The target was a bacterial acetyltransferase.

Target sequence: MQALAQFAPGATGVRVALHRWRGVRIGQRVFISTDVIVETAHPELVSIGDNVVLGVRSTIIAHFNDLTRQILGTRRYSVSIEDDVWIGPGAIILPGVTIGRGSVVTAGSVVSGSVPAMVVVQGNPARPIARCEVPLGSQSSATEFYRRLKPLRSSEEVTRA

Starting minibinder sequence: SKEERLKKAKKKLAKLQKKIEKKAEEQGYNVEDLRHLFGMPDIVHAYMPKEDHADIVEGAIESLESFAEELEQ

Folding the sequences together gives this model.
């Protein structure tokens, strides 16, 4: 069945409900795809806004398995995914980052630093490669998103929103 | 047919992308970044109904055509 693009309320609804019960803060209209990993040890350190999409096999990590200092490390490791964010399949979100509203993480990217609002990031480490003028979240039009993409020059900087 | 429309749209997108890459690079754009941006619709399709796929690719064509016009200015 080719229903991966379907936002079936039953499938994603159960996954969202279970993660909320674990202590993950999750907004409204969030789609969590198959095989997504949301921080296994410290679910309370993850915050997900409204209209977010987490792609197949994406991973959110809010801890390190080294000699982590519990007192200093827990808040620094928190991950915040703001409203209208699209997380591509297989992307990895590392501890301590905020992904700004309306931004897109391309498939397979590794996000090790915070991402400004309304940009597309790609790579390992992920870096901005375009501005988006319309978000690509669960309640957005993919057609309109692509119509409004603005590629960035290599020398362009993106300021935080 | 919707399948023929999608195939035609994908072909047009690939042609347009290849056509503008040299000029974009001359103006400071990273060609690999452009390939990721305009190759992305194949991945995003997985989260959308099949009947929307051609519209999405055609939206990407419109954006790339607008970008191509900006490169000519």
């Amino acid at each position: 069945m080719q229903a991966l693009a379907q936002f079936a309320p039953g499938a994603t609804g159960v996954r969202v409900a279970l993660h909320r019960w674990r202590g993950v803060r999750i907004g409204q209209r969030v789609f969590i795809s198959t095989d997504v990993i949301v921080e296994t040890a410290h679910p309370e350190l993850v915050s997900i806004g409204d209209n977010v999409v987490l792609g197949v096999r994406s991973t959110i990590i809010a801890h390190f398995n080294d000699l982590t200092r519990q007192i200093l490390g827990t808040r620094r490791y928190s991950v915040s995914i703001e409203d209208d964010v699209w997380i591509g399949p297989g992307a990895i979100i590392l501890p301590g980052v905020t992904i700004g509203r309306g931004s897109v993480v391309t498939a397979g990217s590794v996000v090790s630093g915070s991402v400004p609002a309304m940009v597309v990031v790609q790579g390992n480490p992920a870096r901005p490669i375009a501005r988006c003028e319309v978000p690509l979240g669960s309640q957005s039009s993919a057609t309109e998103f692509y119509r409004r993409l603005k590629p960035l020059r290599s020398s362009e900087e993106v300021t935080r929103a | 047919s919707k399948e023929e429309r999608l195939k035609k749209a994908k072909k047009k997108l690939a042609k347009l992308q290849k056509k503008i890459e040299k000029k974009a690079e001359e103006q400071g754009y990273n060609v690999e970044d452009l390939r990721h941006l305009f190759g992305m619709p194949d991945i995003v399709h997985a989260y959308m109904p099949k009947e929307d796929h051609a519209d999405i690719v055609e939206g990407a064509i419109e954006s790339l055509e607008s970008f191509a016009e900006e490169l000519e200015q």

Nothing was measured in a laboratory, so every structure and every effect described here is a computational prediction.

The first design changed the binder from L to F at position 37 and from E to A at position 70. Predicted binding was greatly reduced. In the starting template, L37 of helix 2 had rested against target V120, I129, A130 and P151, while E70 of helix 3 only grazed target K150. An aromatic ring may have fitted the L37 site poorly, but the variant could not be placed reliably on the target.

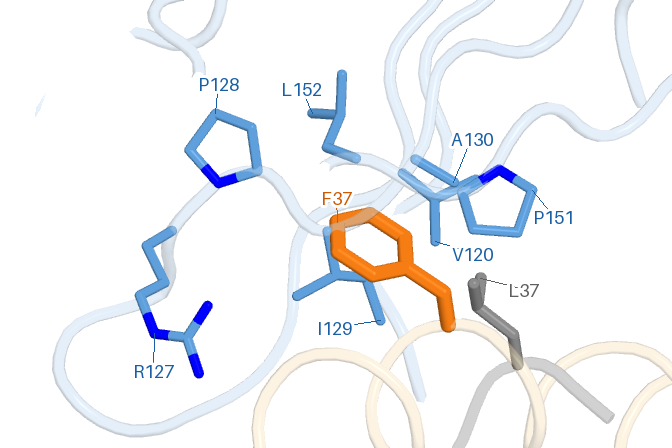
L to F at position 37, overlaid on the template's pose near target V120, I129, A130 and P151, with the old side chain gray, the new one orange and target residues blue. Here and below, any dashes link polar atoms that lie close in one sampled model; the text follows the consensus of the predictions, so the two can differ.

The next design combined L to F at position 37, S to G at 63 and F to M at 67. The combination was predicted to be strongly deleterious, and its binding mode was uncertain. In helix 3, binder S63 had hydrogen-bonded to the backbone of target Y146 and L149, and binder F67 had packed against target P151. Glycine lacks the hydroxyl for those bonds and tends to destabilize helices.

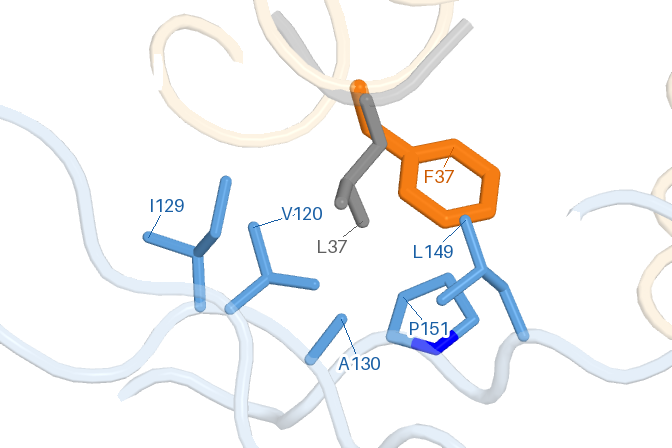
L to F at position 37, with target V120, I129, A130, L149 and P151.

With L to K at position 37 and I to L at 43, predicted affinity decreased sharply. No dependable pose emerged. Lysine brought a charge to a position that had faced nonpolar side chains, a plausible cost, although the second mutation also reshaped a helix 2 residue that had lain against target P89 and A107.

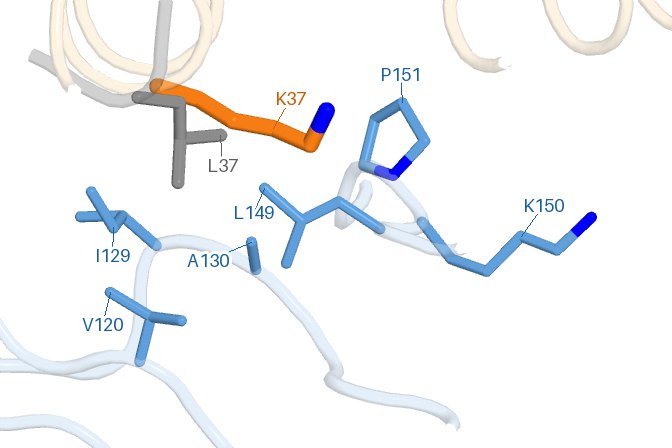
L to K at position 37, with target V120, I129, A130 and P151.

Mutating L to W at position 34 and F to L at 38 reduced predicted binding. Both helix 2 residues had touched target P151. W34 kept that contact, but the smaller L38 no longer met the target consistently. Aromatic rings stack well against proline, so losing the phenylalanine may have outweighed anything the tryptophan offered.

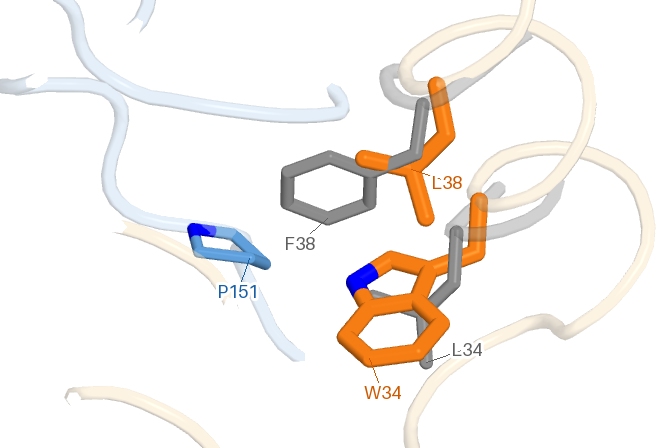
L to W at position 34 and F to L at 38, with target P151.

Another design carried L to R at position 37 and E to F at 70. The modelled interface deteriorated severely, leaving no trustworthy pose. Binder position 70 had been peripheral, so the likelier cause was the long, charged arginine, which would be costly to bury among target V120, I129 and A130.

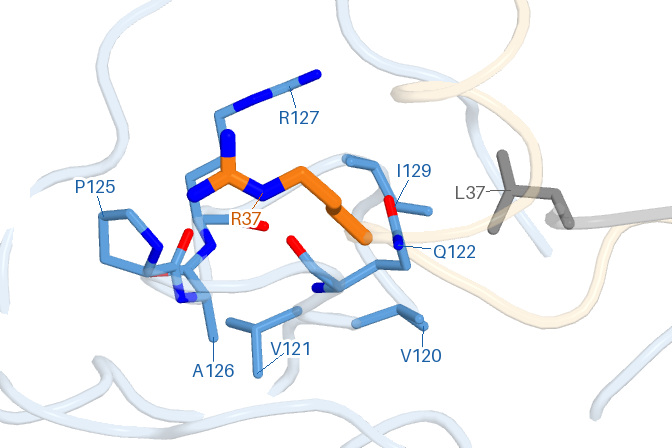
L to R at position 37, overlaid on the template's pose near target V120, Q122, R127 and I129.

Pairing Y to E at position 29 with L to F at 37 was predicted to be highly deleterious. Y29, in the binder's first loop, had covered target P151, L152 and R153. E29 instead made a salt bridge to R153 and hydrogen bonds to target S154, while the backbone of binder Q27 and G28 lost its bonds to those residues. Binder F37 reached target A130, L149 and P151 but not V120 or I129. The new polar contacts apparently could not replace what was lost.

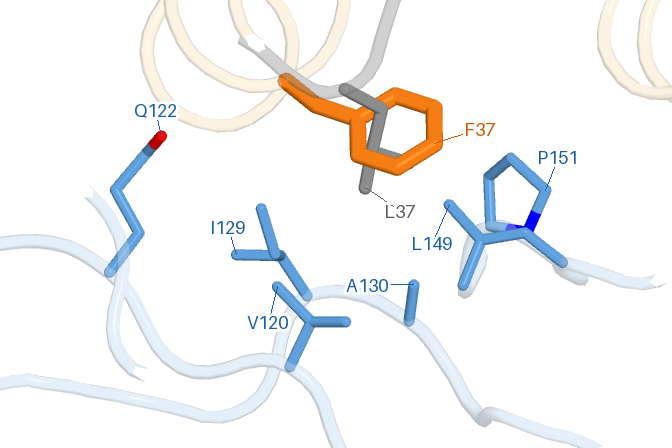
L to F at position 37, with target V120, I129, A130, L149 and P151.

The mutations I to E at position 43 and V to I at 44, both in helix 2, improved predicted binding. Binder I44 met the same target residues as the valine, W86, L136 and Y146, and its extra carbon may have filled this hydrophobic site more completely. Binder E43 only brushed target P89 and A107, suggesting that the former packing there was dispensable. The two effects could not be separated, and the design became the template.

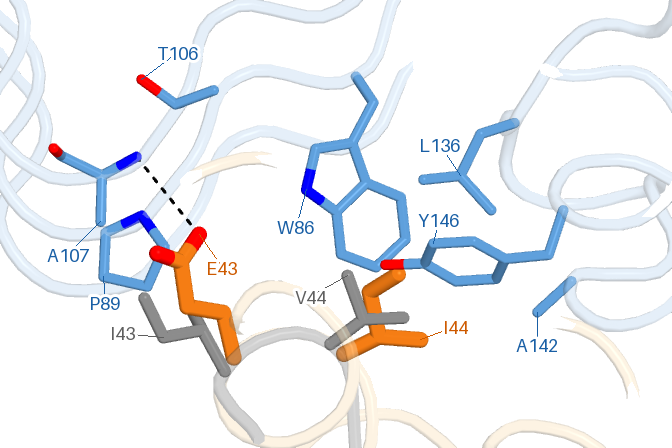
V to I at position 44 and I to E at 43, with target W86, P89, A107, L136 and Y146.

A design with Y to H at position 29 and D to E at 33 showed a large decrease in predicted affinity. Binder D33, in helix 2, had formed a salt bridge with target R127 and leaned on target I129. Glutamate kept the charge but extended its reach, while histidine offered a smaller, more polar ring than Y29. Without a reliable pose, neither could be singled out.

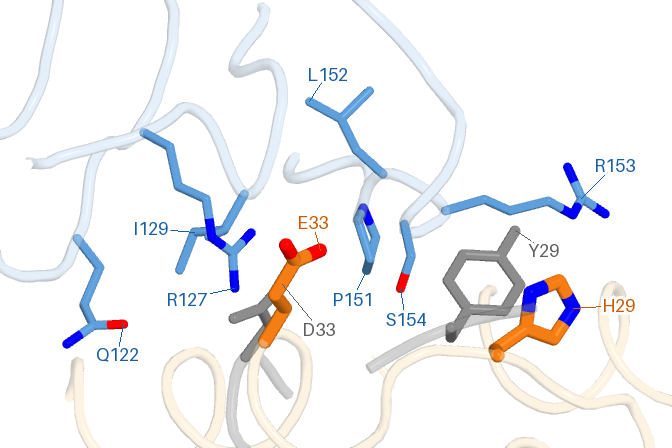
Y to H at position 29 and D to E at 33, overlaid on the template's pose near target R127, I129, P151 and R153.

In helix 3, I to L at position 56 and E to M at 70 greatly reduced predicted binding and left the pose unresolved. Binder I56 had packed against target A142 and Y146, whereas E70 had no lasting contact. Leucine branches differently from isoleucine, but the contacts did not explain so large an effect.

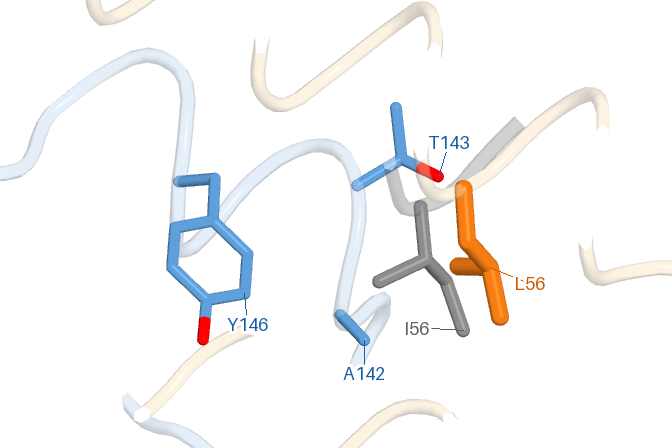
I to L at position 56, overlaid on the template's pose near target A142, T143 and Y146.

The modelled interface also deteriorated sharply with D to I at position 33 and E to W at 70. The variant had no well-defined placement. Isoleucine could not preserve the salt bridge to target R127, and tryptophan added hydrophobic bulk at a binder position outside the interface. Either may have contributed.

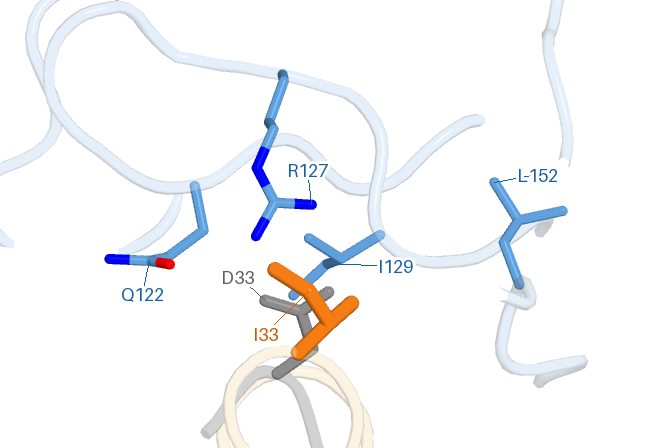
D to I at position 33, overlaid on the template's pose near target Q122, R127 and I129.

The next design introduced Y to E at position 47 and E to D at 51, which was predicted to be beneficial. In helix 2, binder E47 gave up the tyrosine's contact with target F31 but still lay against target W86 and P89, kept the hydrogen bond to the backbone of target V56, and added one to target S33. In the following loop, D51 bonded to the backbone of target A142, where the longer glutamate had found no steady partner. These polar contacts may have explained the gain, and both mutations entered the template.

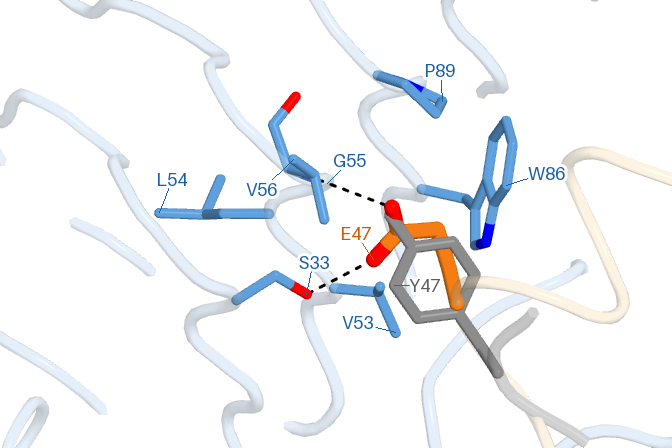
Y to E at position 47, with target S33, G55, V56, W86 and P89.

Y to D at position 29, F to L at 38 and E to P at 62 together caused a steep decrease in predicted affinity. Like the earlier glutamate, binder D29 paired with target R153 but left P151 and L152, and the neighboring binder backbone lost its hydrogen bonds. Binder L38 lost touch with target Y146 and P151. Proline at 62 removed a salt bridge to target R147 and may also have strained helix 3.

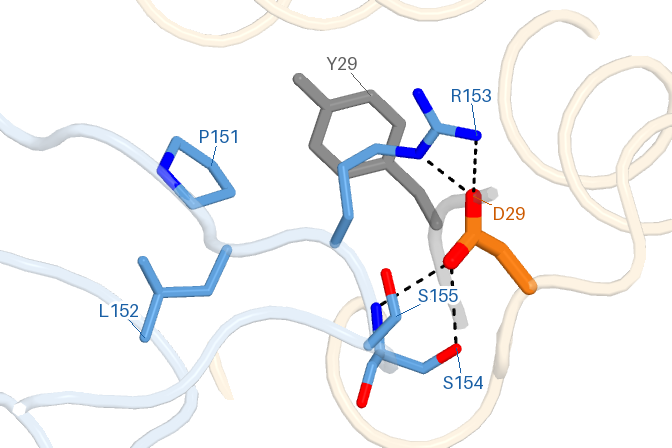
Y to D at position 29, with target P151, L152, R153 and S154.

Predicted binding was much reduced by Y to Q at position 29, I to Y at 44 and D to Y at 51. The two new tyrosines reached target A142, and Y44 retained the isoleucine's partners. Binder Q29, however, touched only target R153, and the backbone bonds from binder Q27 and G28 vanished again. That recurring loss suggested that Y29 helped hold its loop against the target.

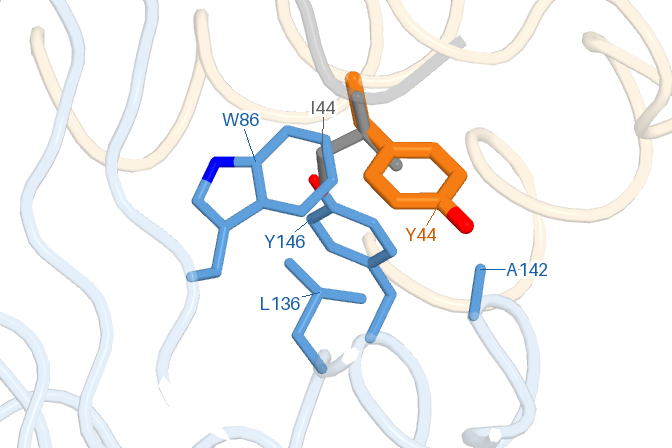
I to Y at position 44, with target W86, L136, A142 and Y146.

A design bearing G to Y at position 28 and F to E at 38 was predicted to be strongly deleterious, with no credible pose. The backbone of binder G28 had hydrogen-bonded to target S154, perhaps in a conformation that larger residues adopt poorly. Glutamate meanwhile put a charge where binder F38 had packed against target Y146 and P151.

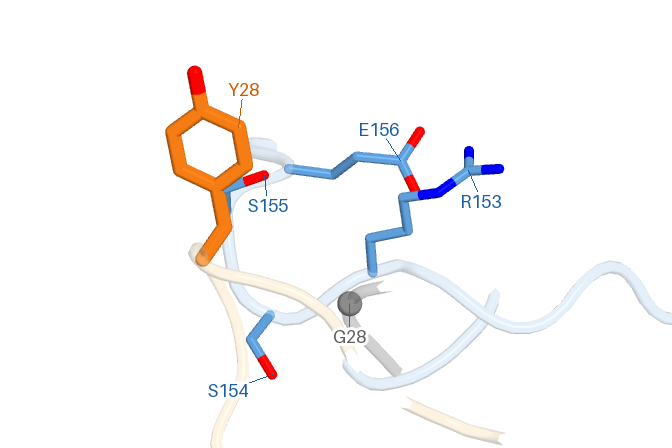
G to Y at position 28, overlaid on the template's pose near target R153, S154 and S155.

With P to T at position 41, E to L at 47 and H to L at 53, the modelled interface improved. Binder L47 exchanged the glutamate's hydrogen bonds for nonpolar packing against target V53, G55, W86 and P89, and binder D51 gained a bond to target S141. Binder T41 still touched target Y146 and may have suited helix 2 better than proline. Position 53 of the binder, in helix 3, stayed clear of the target. No single mutation could be credited, and all three joined the template.

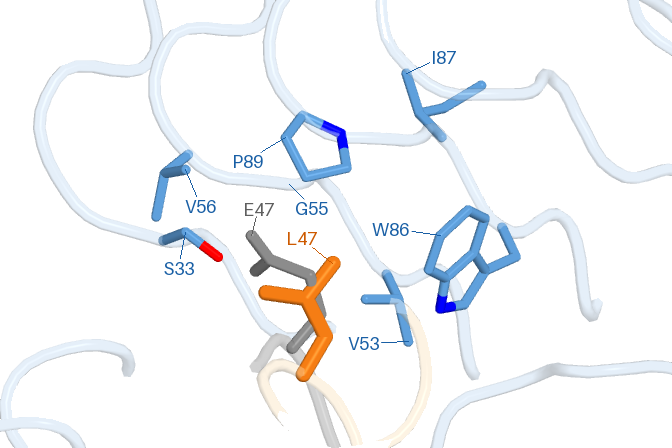
E to L at position 47, with target V53, G55, W86 and P89.

Changing M to L at position 48 and G to L at 59 decreased predicted affinity markedly. Binder M48, a loop residue, had spanned target W86, L136 and S140, but the shorter leucine only skimmed L136. In helix 3, L59 now pressed against target A142 and T143, while binder D51 lost hold of target S141. The added bulk may have disturbed a close approach that glycine had allowed.

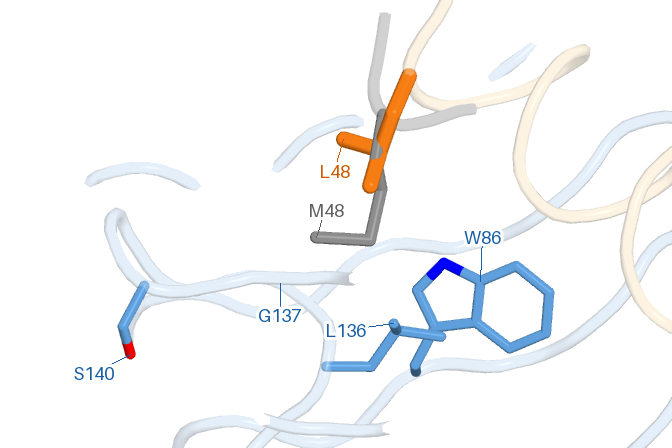
M to L at position 48, with target W86, L136 and S140.

E to D at position 43, D to P at 55 and A to D at 60 made the modelled interface deteriorate greatly. Binder D43 gained contact with target P89, but D60 hardly reached target Y146, against which the alanine had packed. Binder P55 made no stable contact, and both F38 and L47 lost some packing. A proline and a charge facing Y146 may have unsettled helix 3.

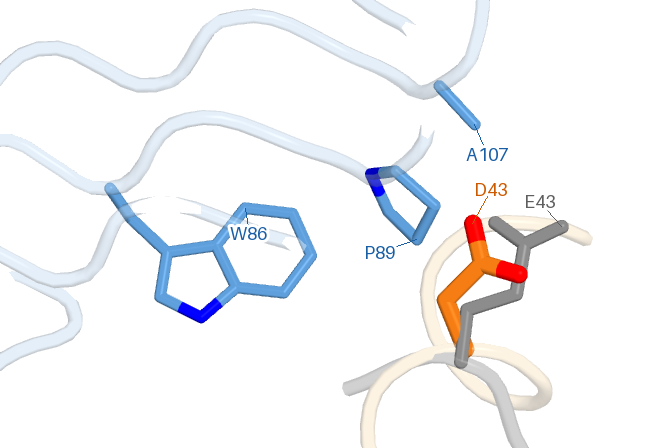
E to D at position 43, with target W86, P89 and A107.

L to M at position 37 with F to H at 67 was predicted to be severely deleterious. The pose was again uncertain. Binder L37 had nestled among target V120, I129, A130, L149 and P151, and binder F67 had flanked P151. Methionine is hydrophobic but unbranched, and histidine is more polar than phenylalanine, so both may have loosened the packing around this proline.

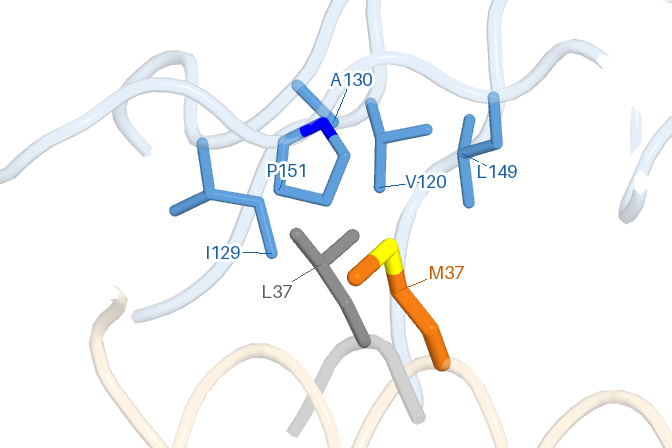
L to M at position 37, with target V120, I129, A130, L149 and P151.

The best design overall was the template carrying T41, E43, I44, L47, D51 and L53. Its predicted binding was greatly improved over the start, and its interface was modelled with confidence.

Final minibinder sequence: SKEERLKKAKKKLAKLQKKIEKKAEEQGYNVEDLRHLFGMTDEIHALMPKDDLADIVEGAIESLESFAEELEQ

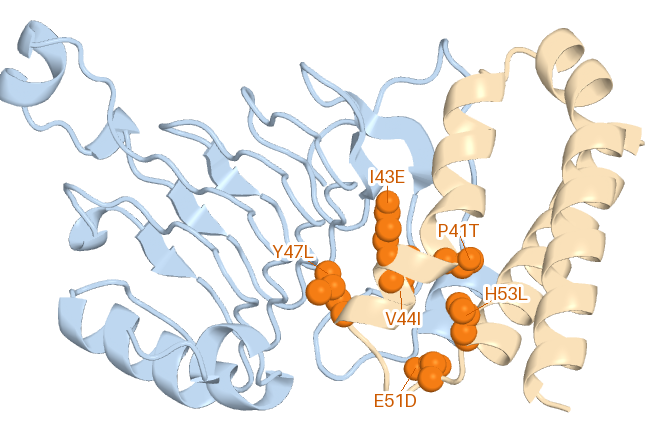
The final complex, with the target pale blue, the binder pale orange and side chains that differ from the start as orange spheres.

The predictions favored a binder that covered two largely hydrophobic regions of the target. Around target P151, they favored leucine at binder positions 34 and 37 and aromatic rings at 29, 38 and 67. Every design that replaced Y29, L37 or F38 had reduced predicted binding, although none tested these mutations alone. Around target W86, L136 and Y146, the preferred binder residues were nonpolar I44, L47, M48 and I56, with a small alanine at 60. Position 47 also accommodated glutamate, and position 43 did not need a hydrophobic side chain.

At the margins, the predictions favored specific polar pairs: binder D33 with target R127, binder E62 with target R147, binder S63 with the backbone of target Y146 and L149, and a short aspartate at binder position 51 beside target S141 to T143. They disfavored charges at binder positions 37, 38 and 60, bulk in place of G28 or G59, prolines in helix 3, and trading the packing of Y29 for a salt bridge.